A minibinder for an RRP8-family methyltransferase, variant by variant

The target is an RRP8-family class I methyltransferase from Nocardia, an enzyme of the kind that takes methyl groups from S-adenosylmethionine; the sequence here may be one domain of it. The binder is a 71-residue helical minibinder. Every structure and every verdict on binding below is computed from a modelled interface, not measured.

Target sequence: MTEDPSEWHRYHDLYSQARQSWEVVPAYEFADWLNQRRRSCVVADLGCGQMLLADRVTADHTILAFDHVAIDERVTVCDIAEVPLDDASVDIAVLCLALMGRNHLDYLREAHRILPVDGFLWLCEPTSSIGDDEQRLGEVLAEYGFELHRARPAGQFMFVRAIKSDRVPGDTTTPIKLRTG
Starting design: QSSAEILEEIAKFAEKVMGGQGKELADDAKKVIEDLRSGKKSAKEILEALGGDQYYQQKLLDYVHAYLKNN

The starting design sits on the target's N-terminal helices and the loops beside them. Its fourth helix does most of the work. At one end, binder Gln54, Gln57 and Gln58 meet target Trp22, with Tyr55 and Lys59 near target Leu97. In the middle, Leu61 lies on target Leu14 and Tyr15. At the far end, His65, Leu68 and Lys69 reach target Trp8. Helix 3 adds Ala43, Ile46 and Leu47 against target Leu14, helix 2 adds Leu36 and a salt bridge from Arg37 to target Glu7, and helix 1 places Phe13 and Val17 near target Met100.

The first variant carries Q54R and Y63H, and it is predicted to bind much worse than the starting design, which remains the working design. Gln54 packs on target Trp22 and Phe157 and its side chain hydrogen-bonds to the backbone of Val24; Tyr63 packs on target Val69. The model finds no reliable placement for the variant, so its new contacts can't be read. A likely factor is that arginine, longer and charged, cannot replace glutamine's snug polar contact.

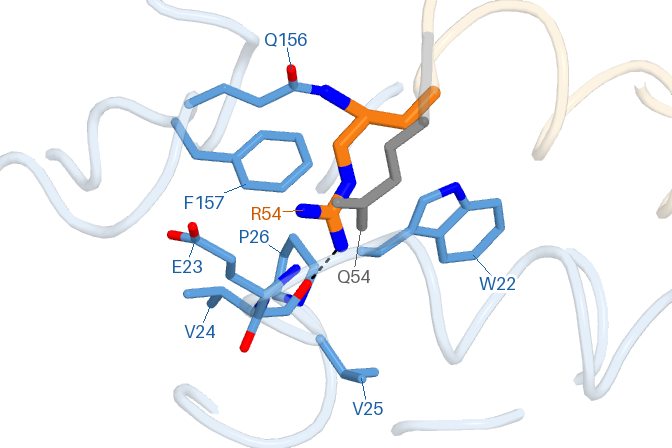
Close-up of Q54R, with the old side chain in gray, the new one in orange, and target residues Trp22, Glu23, Val24, Val25, Pro26, Gln156 and Phe157 in blue. Here and below, any dashes link polar atoms that lie close in one sampled model; only those that persist from model to model count as bonds in the text.

The next variant pairs L47A with N71R and is expected to be a weaker binder, so the working design is unchanged. Leu47, on helix 3, packs on target Leu14, Gln17 and Ala18; alanine keeps only Gln17, and neighboring Ala43 loses its own contact with Gln17. At the tail, Arg71 forms a salt bridge with target Glu7 where Asn71 made only slight contact with Thr2. The new charge pair apparently doesn't repay the lost greasy surface.

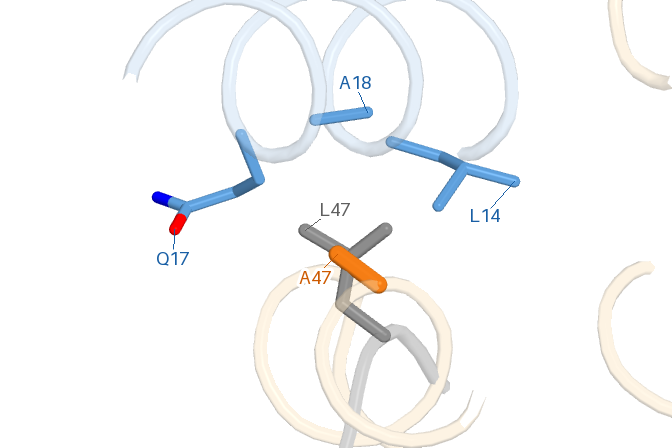
Close-up of L47A, with target residues Leu14, Gln17 and Ala18.

L47I and L61N come together in the next variant, which is predicted to destabilize the complex severely; the starting design still stands. Leu61 sits mid-helix 4, packing on target Leu14 and Tyr15, while its backbone hydrogen-bonds to Tyr11. No trustworthy pose emerges to show what replaces these contacts. Polar asparagine is probably a poor match for this greasy spot, though the share owed to isoleucine at 47 is unknown.

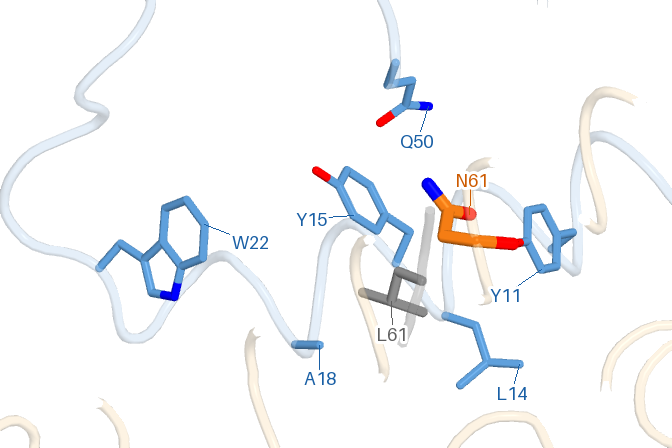
Close-up of L61N, with target residues Tyr11, Leu14, Tyr15, Ala18, Trp22 and Gln50.

Next come Q58K and D62R, together predicted to be very harmful, and neither is kept. Gln58 packs on target Trp22, and Asp62 hydrogen-bonds to target Gln50. Again the model cannot place the variant with confidence. The pair swaps a neutral and an acidic side chain for two positive ones, which may suit this face badly, but the contacts can't confirm it.

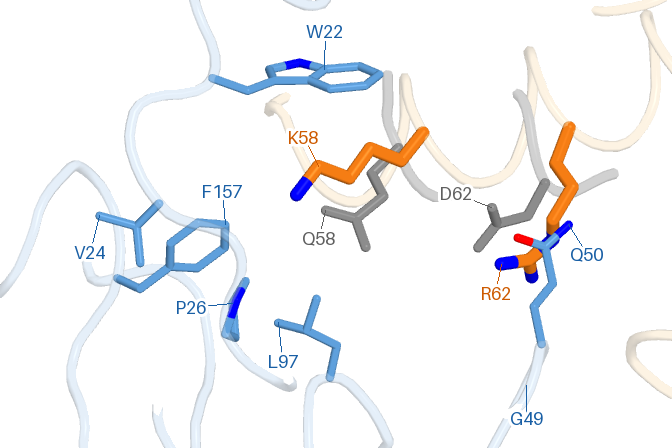
Close-up of Q58K and D62R, with target residues Trp22, Val24, Pro26, Gly49, Gln50, Leu97 and Phe157.

The variant with K44H and L68N is predicted to bind worse than the working design, which stays in place. Lys44 had a backbone hydrogen bond to target Gln17, and His44 only brushes that residue. Leu68, near the end of helix 4, packed on target Trp8 and Tyr11; Asn68 merely grazes them and Glu7. New contacts appear elsewhere, including a hydrogen bond from His65 to Tyr11, but do not rescue the variant. Asparagine is likely too polar to cover these aromatic rings well.

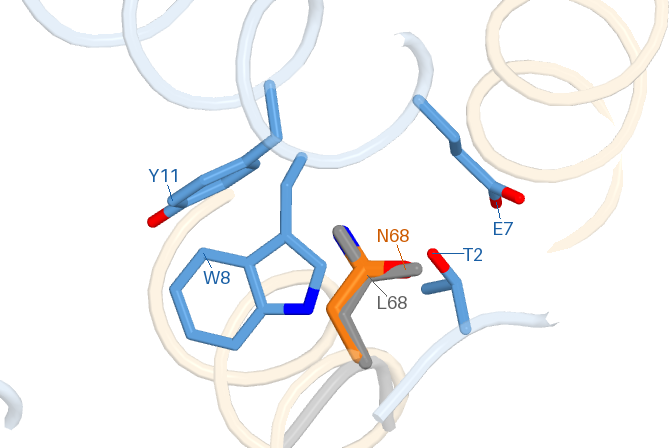
Close-up of L68N, with target residues Thr2, Glu7, Trp8 and Tyr11.

F13H with A43M is expected to be harmless, binding about as well as before, and the working design is not replaced. On helix 1, Phe13 packed on target His68 and Met100; His13 still packs on His68 and hydrogen-bonds to it, but leaves Met100. On helix 3, Met43 keeps target Leu14, exchanges Gln17 for Arg10 and Asp13, and gains nothing overall. The swapped contacts seem to balance out.

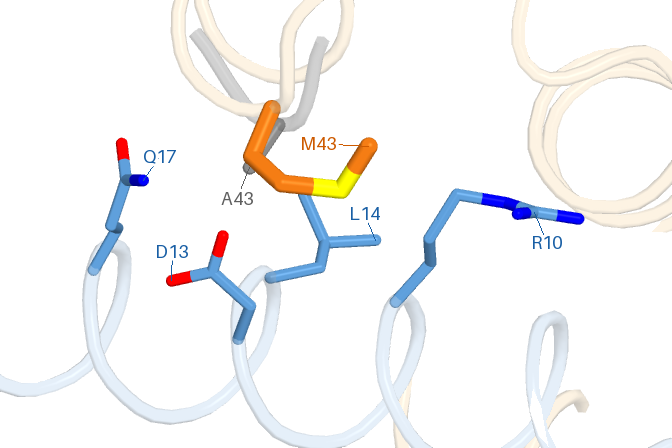
Close-up of A43M, with target residues Arg10, Asp13, Leu14 and Gln17.

In the variant with Q54I and H65G, the complex is predicted to be destabilized, and the starting design is retained. Ile54 still packs on target Trp22 but loses Phe157 and the hydrogen bond to the Val24 backbone. Gly65, with no side chain, is left only skirting target Trp8, Tyr11 and Ile71, where His65 packed firmly and also touched Gln50. Hydrogen bonds from Gln57 to Trp22 and from Lys59 to the Leu97 backbone vanish too. Both mutations strip away contact, so the blame can't be divided.

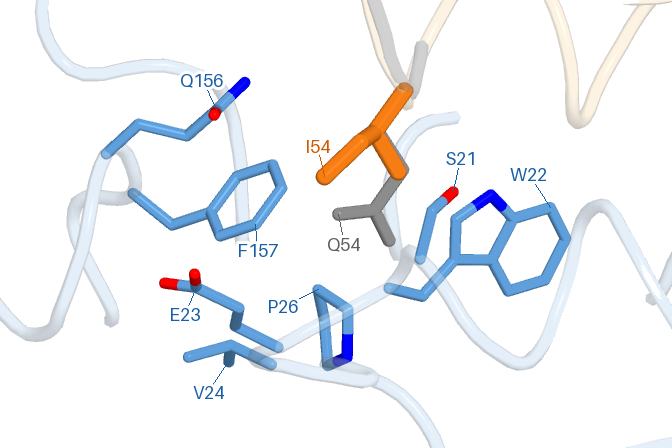
Close-up of Q54I, with target residues Ser21, Trp22, Glu23, Val24, Pro26, Gln156 and Phe157.

With K69R and N70G, the predicted binding is essentially unchanged, and the working design stays as it was. Lys69 packed on target Trp8 and Ile71. Arg69 gives up Trp8, keeps Ile71 with a hydrogen bond to its backbone, and reaches the acidic Asp72 and Glu73. Residue 70 touches the target only weakly in either form. The gains and losses appear to cancel.

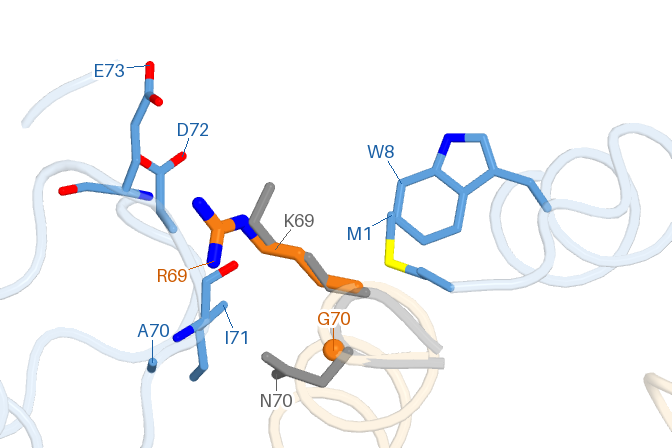
Close-up of K69R and N70G, with target residues Met1, Trp8, Ala70, Ile71, Asp72 and Glu73.

L47V and L68K are tested together next and are predicted to be very harmful; the starting design carries on. Leu47 and Leu68 are the greasy contacts already described on helices 3 and 4, and the model offers no dependable pose once both change. Valine is a smaller side chain, and lysine puts a charge where leucine met aromatic rings; either could contribute.

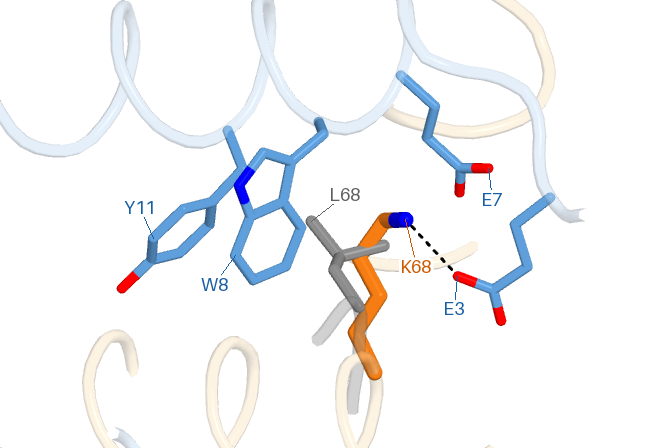
Close-up of L68K, with target residues Glu3, Glu7, Trp8 and Tyr11.

The variant with G52E and L68F is predicted to bind better than the starting design, and it becomes the working design. Phe68 packs on target Met1, Thr2, Glu7 and Tyr11, giving up Trp8. Arg37 now packs on Glu7 and His65 hydrogen-bonds to Tyr11, although His65 loses Trp8 and Lys69 loses Ile71. Residue 52 is in a loop and makes no steady contact with the target in either form. The broad aromatic ring may help, but the effect of Glu52 is not separated from it.

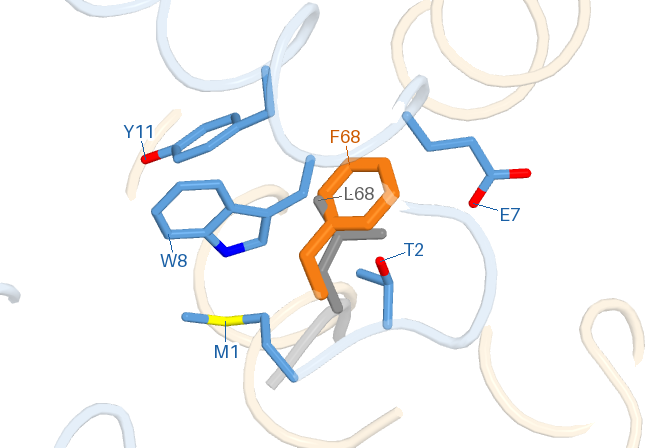
Close-up of L68F, with target residues Met1, Thr2, Glu7, Trp8 and Tyr11.

From this new base, Q54L and Q58L are combined, and the result is expected to be a far weaker binder; Glu52 and Phe68 stay in the working design without them. Both glutamines pack on target Trp22, and Gln54 also holds the Val24 backbone. The variant has no pose worth reading. Leucine cannot make that hydrogen bond, which is a plausible part of the loss.

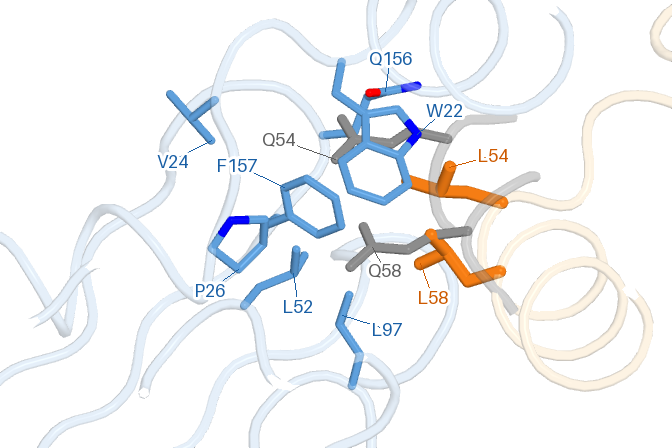
Close-up of Q54L and Q58L, with target residues Trp22, Val24, Pro26, Leu52, Leu97, Gln156 and Phe157.

R37Y plus Q54E is likewise predicted to destabilize the complex strongly, leaving the working design alone. Tyr37 keeps the packing on target Glu7 and the backbone hydrogen bond to Arg10. Glu54 still packs on Trp22 and picks up Gln156, but loses Phe157 and the hydrogen bond to the Val24 backbone. Asp62 and His65 also come away from Ile71. The missing hydrogen bond is the clearest candidate, though arginine's positive charge beside Glu7 is gone as well.

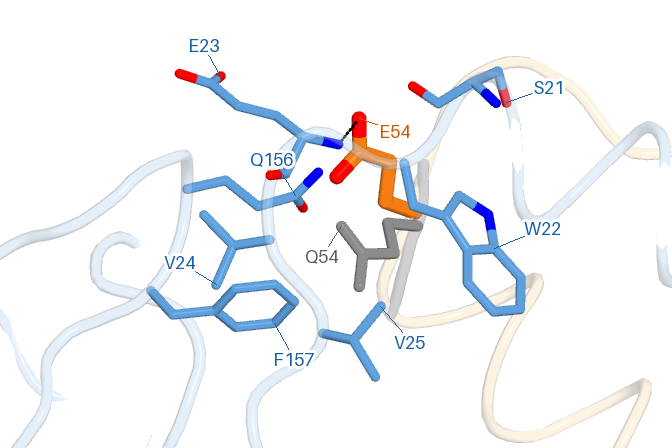
Close-up of Q54E, with target residues Ser21, Trp22, Glu23, Val24, Val25, Gln156 and Phe157.

E15D and L36F make up the next variant, which is predicted to bind much worse, so neither is adopted. Residue 15 has at most a faint contact with target Arg102. Phe36 holds its backbone hydrogen bond to Arg10 and packs on Glu7, Arg10 and Tyr11, losing Leu14. Nearby, Arg37 drops its backbone hydrogen bond to Arg10, and Ala43 leaves Gln17. The bulkier ring may disturb its neighbors, but these contacts do not fully explain so large a drop.

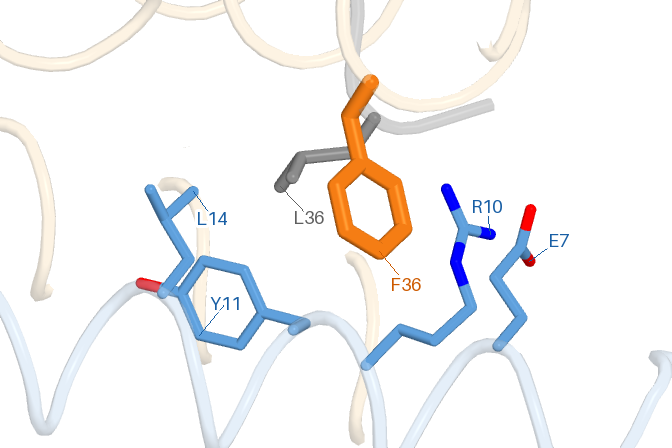
Close-up of L36F, with target residues Glu7, Arg10, Tyr11 and Leu14.

The variant with Q58M and F68L is expected to be a stronger binder than the working design and takes its place, still carrying Glu52. Gln58 packed on target Trp22 alone; Met58 covers Trp22, Pro26 and Leu97. Leu68, restored, returns to Trp8 and Tyr11 and gives up Met1, Thr2 and Glu7, while His65 regains Trp8. Some contacts made by Val17, Leu36 and Tyr55 are lost. Methionine's long, greasy side chain suits its new neighbors, but the two mutations are not tested apart.

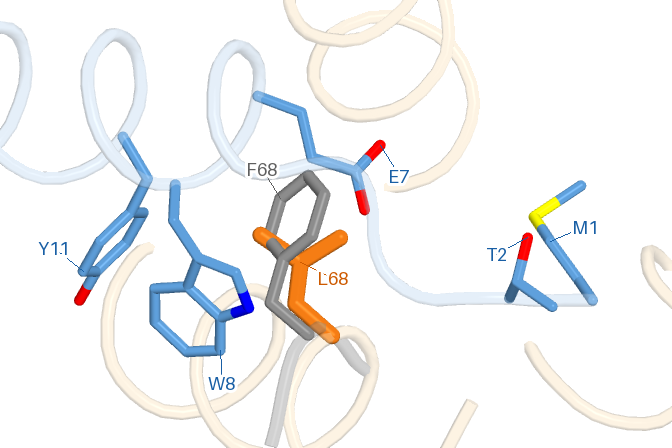
Close-up of F68L, with target residues Met1, Thr2, Glu7, Trp8 and Tyr11.

K40E and M58E are then introduced together and are predicted to be very harmful; Met58 stays. Residue 40 lies in a loop without steady target contact before or after. Glu58 keeps only Trp22, losing Pro26 and Leu97, while Leu61 leaves Trp22 and Ala66 leaves Ile71. An acidic group is probably a poor substitute for methionine among greasy neighbors.

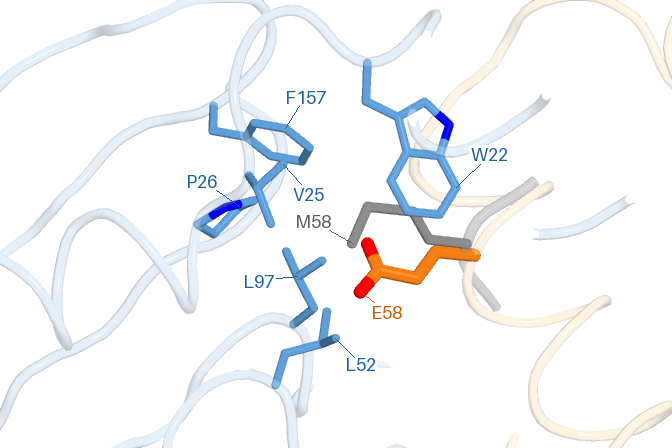
Close-up of M58E alongside K40E, with target residues Trp22, Val25, Pro26, Leu52, Leu97 and Phe157.

A43P and M58E together are predicted to bind worse, and the working design holds. Glu58 again retains only Trp22. Pro43 packs on target Asp13 and Leu14 but not Gln17. Asp53 loses its hydrogen bond to Gln156, Tyr55 its packing on Phe157 and Leu61 its packing on Trp22; a new contact between Asp62 and Ile71 does not make up for this. Losing greasy surface at 58 probably matters here too.

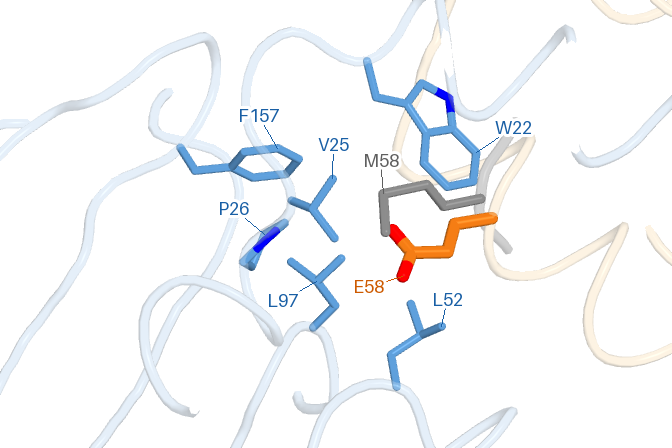
Close-up of M58E alongside A43P, with target residues Trp22, Val25, Pro26, Leu52, Leu97 and Phe157.

L50K with M58E is predicted to destabilize the complex badly, and it is set aside. Residue 50, on helix 3, has no steady target contact as leucine or lysine. Glu58 shows the same narrowing to Trp22, with Tyr55 leaving Phe157 and Leu61 leaving Trp22. The mismatch between acid and greasy surface is again a reasonable inference, though L50K might do harm in a way these contacts don't show.

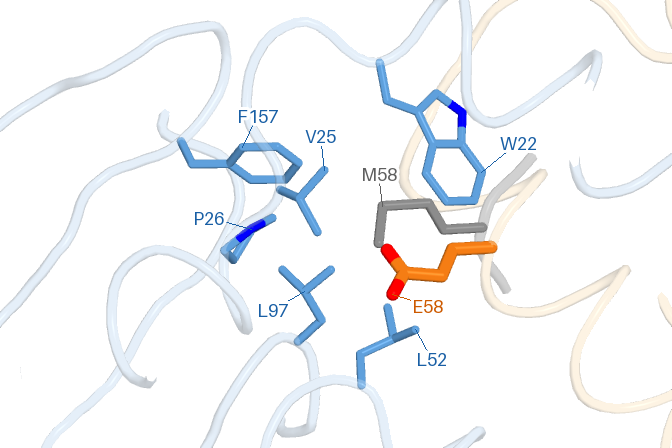
Close-up of M58E alongside L50K, with target residues Trp22, Val25, Pro26, Leu52, Leu97 and Phe157.

The best design overall is therefore the one that carries G52E and Q58M, with leucine at 68 as at the start. It is predicted to be a much stronger binder than the starting design.

Final design: QSSAEILEEIAKFAEKVMGGQGKELADDAKKVIEDLRSGKKSAKEILEALGEDQYYQMKLLDYVHAYLKNN

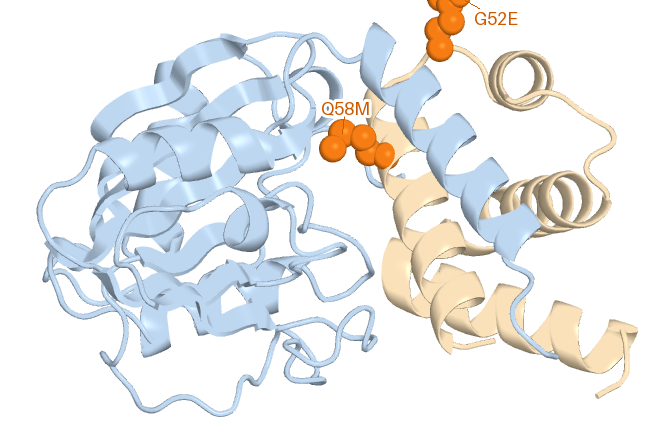
The whole final complex, with the target in pale blue, the binder in pale orange, and the side chains that differ from the start as orange spheres.

What does this target want from a binder? The predictions favor a fourth helix that matches it residue by residue. Position 54 wants glutamine: arginine, isoleucine, leucine and glutamate all fare worse, each alongside another mutation, and none is seen to keep the hydrogen bond to the Val24 backbone. Position 58 wants a long, uncharged, greasy side chain over target Trp22, Pro26 and Leu97. Methionine is favored, glutamate loses ground with three different partners, and lysine and leucine also fail, though in company that clouds the verdict.

Positions 47 and 61 favor leucine against the patch around target Leu14, and smaller or polar replacements are best avoided. Position 68 needs a greasy side chain near target Trp8 and Tyr11; leucine and phenylalanine both appear in improved designs, so the choice between them is open, while asparagine and lysine do poorly. Keeping Leu36, Arg37, Asp62 and His65 is the cautious course, since the variants that change them lose, though never by that change alone. Positions 13, 43 and 69 tolerate some exchange, but proline at 43 appears only in a losing pair. Glu52 is part of the best design without touching the target steadily, so its value remains unexplained.